A minibinder against a DUF4376 domain-containing protein from Nostocaceae

The surface our binder covers has two parts: a cluster of aromatic side chains on the target's strands, loops and a nearby helix, and a largely hydrophobic stretch of helices toward its C-terminus. The target is a DUF4376 domain-containing protein from Nostocaceae, possibly just one domain of it, and the binder is a 75-residue helical miniprotein.

The target sequence: MTYIAHTQQPVSEQTLAQAVAPELLTSREIDFYEHELYIGERLVARIVYDHADFVTERWVVMVNNAEVFRRSWWQKCFDDTQWHYSRGKLPVQEQEAPAATTGNEIMAQIAQACENLGLELVDDGIYRGDEKLGEVGFTDGNWWVIHASSGQQQKAVCESAIAGVRLLLQVADWDELLDKAFDELTADEWLLVMESEPVRELVAA

The starting binder: GEETPAQRFARLMQSLMQRYLELKYAGGMPSQQAVARLVRENDLSDETASQFEDLIARQGPLMRIKFERERAARQ

Every structure and binding effect here, however believable, is computed rather than measured. Each mutant is built on the best design so far, the incumbent, and compared with it. Substitutions are always in the binder.

We begin with S50->V and P61->G, and the modelled interface is about as good as before. In helix 3, V50 trades a hydrogen bond to the backbone of target S72 for contact with target W73, while G61 nearly lets go of target L167. Gain and loss may cancel. The starting design remains the incumbent.

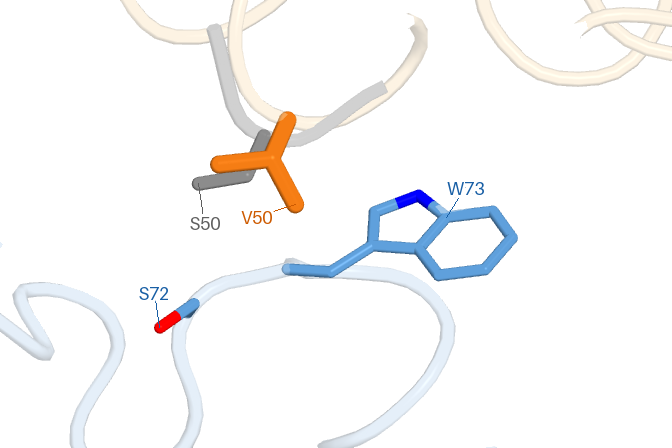
S50->V beside target S72 and W73, with the old side chain gray, the new one orange and target residues blue. The close-ups each come from a single predicted structure, whose polar contacts are dashed; some don't hold up in repeat predictions, and the text doesn't count them.

With R11->Y and Q32->R, the modelled interface deteriorates sharply. Y11 rests on target A187, as the arginine did. R32, in helix 2, adds target F32 and H35 to its contact with W74, although binder Q7 loses its hydrogen bond to target D188. These contacts hardly explain so large a drop.

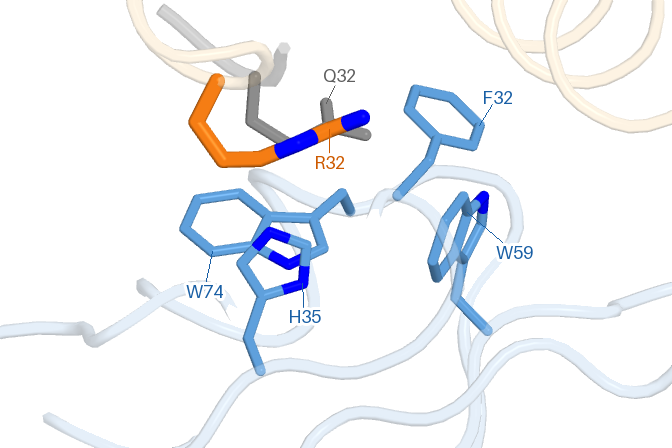
Q32->R among target F32, H35, W59 and W74.

R11->L with Q18->E is predicted to boost binding. Both sit in helix 1 and keep their partners, target A187 and F182 respectively. Leucine plausibly suits a small nonpolar neighbor like alanine, but no new contact accounts for the gain, and we cannot divide the credit. This mutant becomes the incumbent.

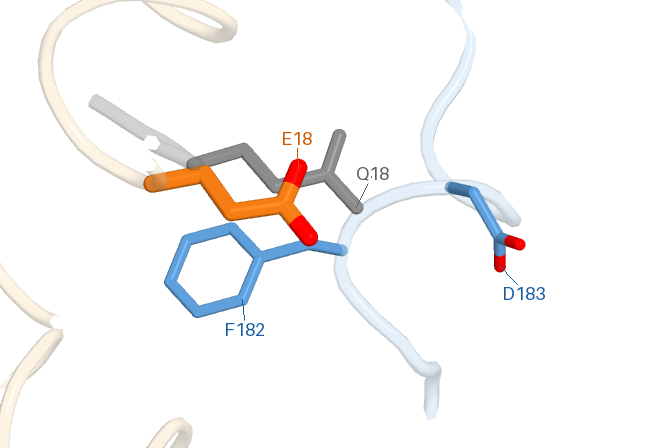
Q18->E near target F182 and D183.

Combining Q14->K, S50->A, R58->E and M63->L gives a better predicted binder. K14 gives up a hydrogen bond to target W190 but still lies along that ring, keeps its bond to the F182 backbone and adds contact with L185. A lysine's long hydrocarbon stem may suit these surroundings. A50 stays against target S72 without the hydrogen bond, and L63 keeps methionine's partners, target F182 and W190. E58 loses a bond to the target's M194 backbone and sits near the like-charged E197, so not every change need be helping. All four carry forward.

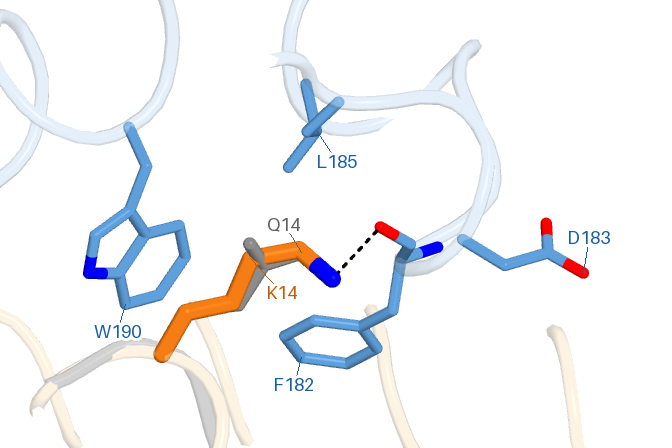
Q14->K with target F182, D183, L185 and W190.

P30->T and L62->I together are predicted to be harmless. Position 30, in a loop, only grazes target E29 either way. I62 exchanges target Q170 for L177 and stays against L167, W174 and L178, so this hydrophobic pocket seems to accept either isomer. The incumbent stands.

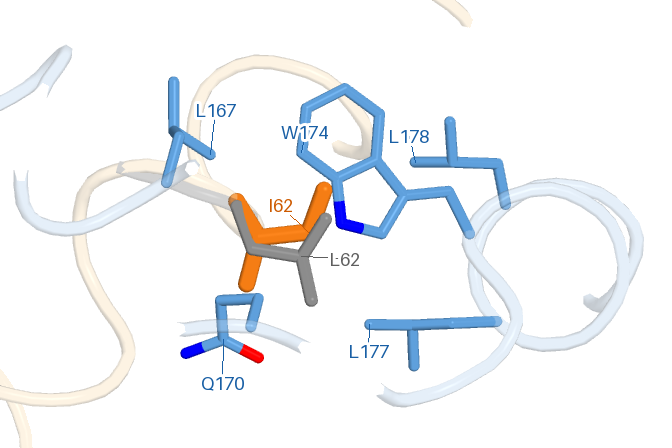
L62->I among target L167, Q170, W174, L177 and L178.

The mutant carrying K24->S, E53->D, L62->D and F67->Y is expected to be a much weaker binder. It cannot be placed reliably on the target, so we reason from what is removed. K24 formed salt bridges with target E29 and E159. E53 hydrogen-bonded to target W59 and the W74 backbone, which a shorter aspartate may not reach. D62 would bring charge into a hydrophobic pocket, while F67 made only glancing contact. Several causes are plausible, and none is isolated.

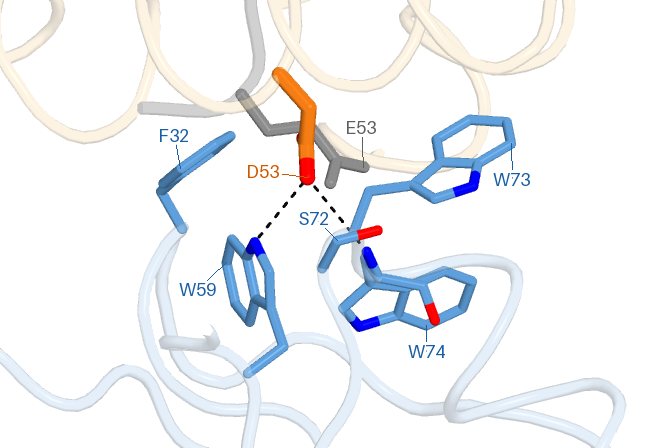
E53->D and target F32, W59, S72, W73 and W74.

Next come A49->L and I56->Y, which are predicted to diminish binding greatly. A49 sat against target W73; the leucine finds no lasting partner, and binder V39 loses W73 too. Y56 adds target Y33 to its contact with F32, to no net benefit. Perhaps these larger side chains keep the helices from seating against the aromatic cluster.

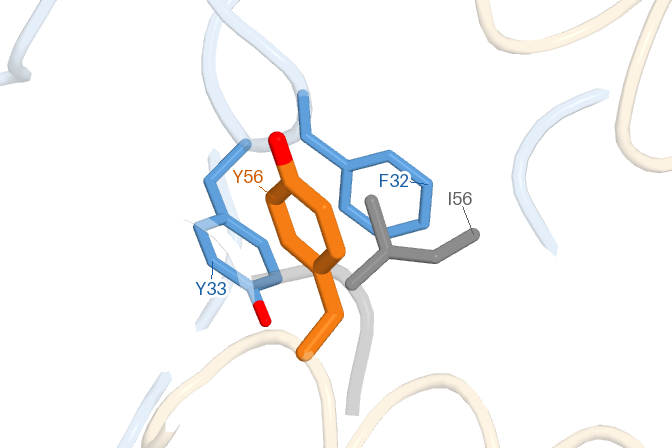
I56->Y beside target F32 and Y33.

K14->R, E18->Q, E58->R and L62->I yield a poorer predicted binder. R14 shifts its hydrogen bond from the backbone of target F182 to that of L185, Q18 stays on F182, and R58 bonds to the M194 and S196 backbones. I62 remains in its pocket, but binder Y25 loses target E159. Since I62 was tolerated earlier, suspicion leans toward the other substitutions, two of which restore starting residues.

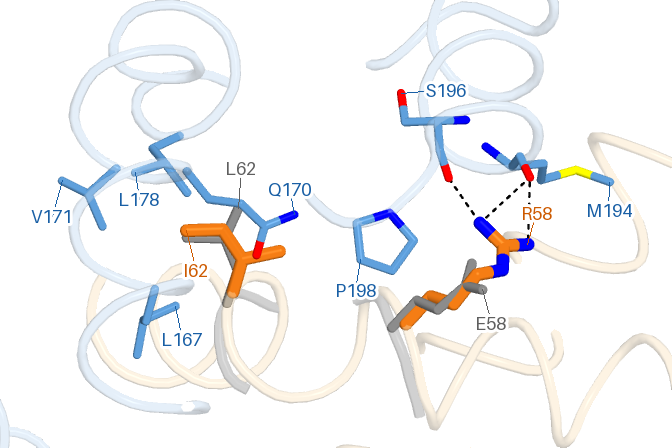
L62->I and E58->R with target L167, Q170, V171, L178, M194, S196 and P198.

For A10->E with L55->I, predicted binding is essentially unchanged. E10 loses alanine's contacts with target W190 and L191, and the binder's nearby Q7 and F9 lose contacts too. I55 keeps target M194, and a new salt bridge between binder E58 and target R166 may compensate. We keep the incumbent.

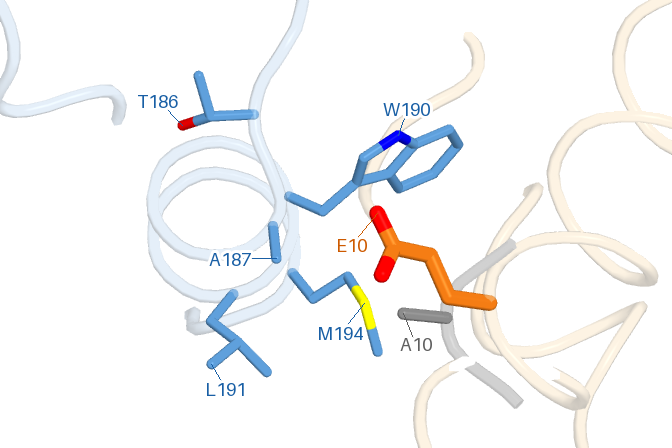
A10->E near target T186, A187, W190, L191 and M194.

When M13->W, E18->Y, Q32->L and I56->F go in together, the modelled interface deteriorates severely. No dependable binding arrangement emerges. The original residues met target M194, F182, W74 and F32 respectively, and the added rings may be too bulky there. A second aromatic at position 56 has now accompanied a large loss, though never alone.

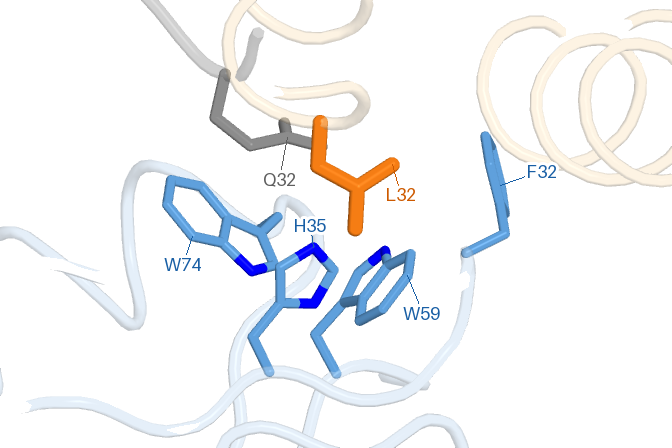
Q32->L and target F32, H35, W59 and W74.

Y20->K, A50->N, E53->Q and D54->L make a far poorer predicted binder. Its position on the target is uncertain. Y20 only brushed target F32 and A50 touched S72, but E53 and D54 accepted hydrogen bonds at the aromatic cluster, D54 from target Y49. Leucine cannot make that bond, and glutamine is a weaker acceptor than glutamate, which may explain the result.

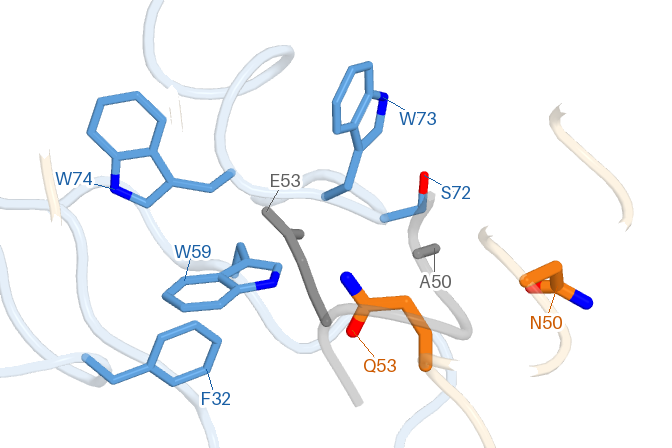
E53->Q and A50->N, laid onto the earlier design's pose, with target F32, W59, S72, W73 and W74.

The set Q7->Y, M13->D, L62->H and I65->V is predicted to be harmful. The binder shifts, and none of the new residues holds a consistent contact. Gone are Q7's bond to target D188, M13's contact with M194, and the contacts of L62 and I65 around L167. Polar replacements at 13 and 62 probably suit those greasy surfaces poorly.

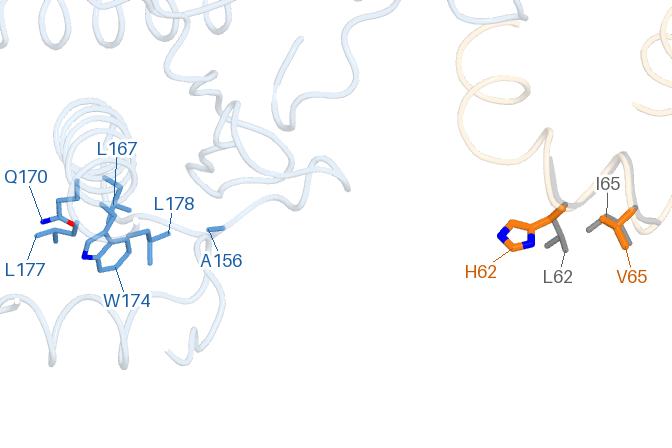
L62->H and I65->V with target A156, L167, Q170, W174, L177 and L178.

E18->D, I56->V, P61->E and E70->Q leave predicted binding about level. D18 and V56 keep target F182 and F32. E61 adds target C158 and a bond to the E159 backbone, but also approaches that residue's negative charge. Q70 moves from target A181 and F182 to D183. These look like even trades, and the incumbent stays.

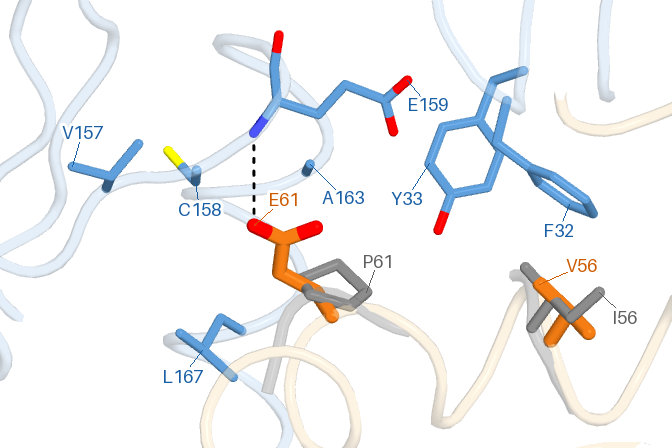
P61->E and I56->V with target F32, Y33, V157, C158, E159, A163 and L167.

With I65->L and F67->W, we have a mutant expected to be a stronger binder. In helix 3, I65 touched only target L167, whereas L65 also reaches A156, W174 and L178. W67 lies against target F182, which the phenylalanine scarcely met. Both plausibly bury more hydrophobic surface, though neither is tested alone. This is our new incumbent.

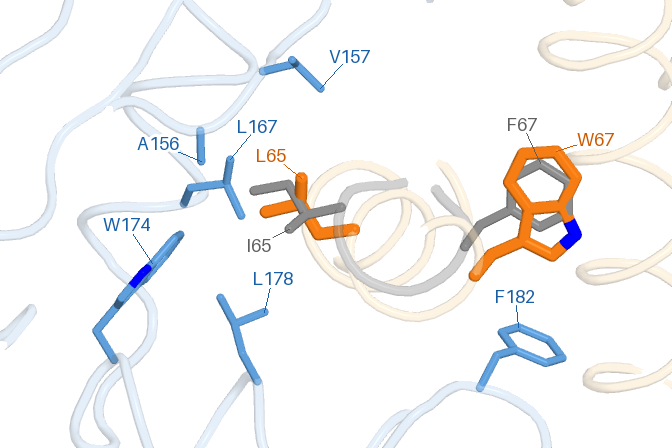
I65->L and F67->W with target A156, V157, L167, W174, L178 and F182.

L65->E paired with E70->D is predicted to diminish binding. E65 withdraws from the pocket, keeping only a faint contact with target L167. D70 leaves the like-charged target D183 to touch A181 and bond to the F182 backbone. That looks benign, so the lost leucine is the likelier cause.

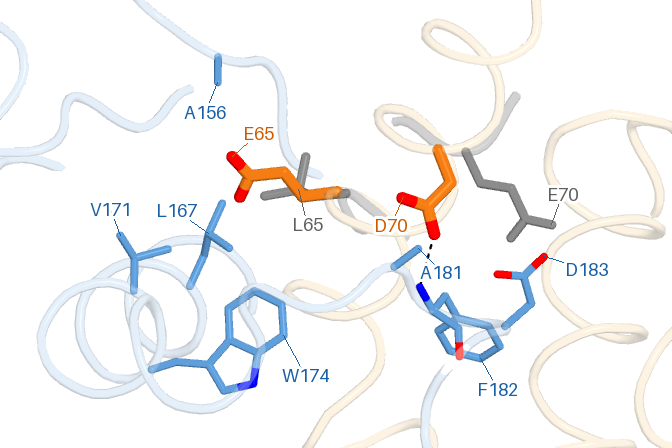
E70->D and L65->E with target A156, L167, V171, W174, A181, F182 and D183.

Under L11->F, M17->T, L55->E and R64->Y, the modelled interface deteriorates. F11 no longer holds target A187, T17 loses F182 and W190, and E55 only skims W190 and M194. Y64 moves from target V157 to E159. Thinner hydrophobic coverage around target W190 is a reasonable explanation.

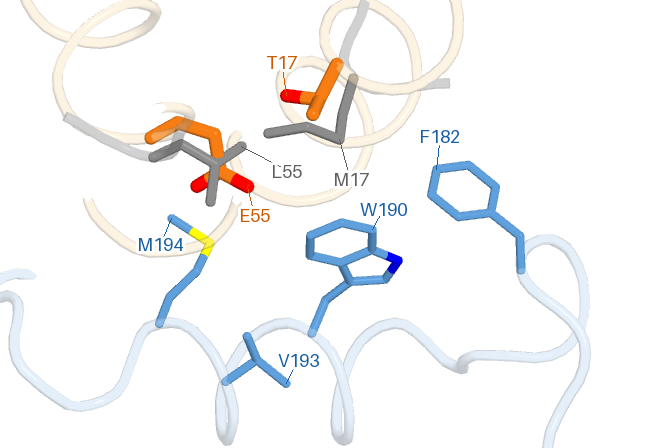
L55->E and M17->T with target F182, W190, V193 and M194.

The best design overall therefore carries R11->L, Q14->K, Q18->E, S50->A, R58->E, M63->L, I65->L and F67->W. It is a far better predicted binder than the start, with a confidently modelled interface.

Its sequence: GEETPAQRFALLMKSLMERYLELKYAGGMPSQQAVARLVRENDLSDETAAQFEDLIAEQGPLLRLKWERERAARQ

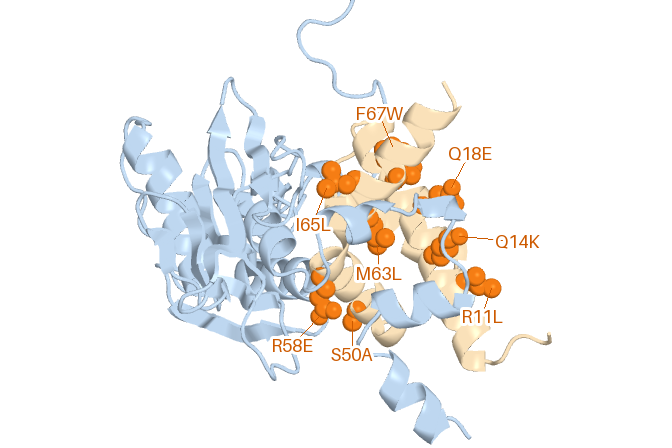
The final complex, target pale blue and binder pale orange, with side chains that differ from the start as orange spheres.

So what does this target want? Bearing in mind that substitutions always came in groups, the predictions favor hydrophobic coverage of its C-terminal helices. That means binder L62, or isoleucine, and L65 in the pocket around target L167, and binder M13, M17, L55, L63 and W67 over target F182, W190 and M194, with L11 and K14 alongside.

At the aromatic cluster, they favor a small residue at binder position 49, an aliphatic one at 56, and the original Q32. They also favor keeping the binder's polar anchors: E53 for target W59 and W74, D54 for target Y49, and K24 for target E29 and E159.

Binder positions 30, 50 and 61 appear more forgiving. The predictions argue against charged or polar residues at 13, 17, 55, 62 and 65, aromatic rings at 11 and 56, and extra bulk at 49, even when a larger side chain seems to touch more of the target.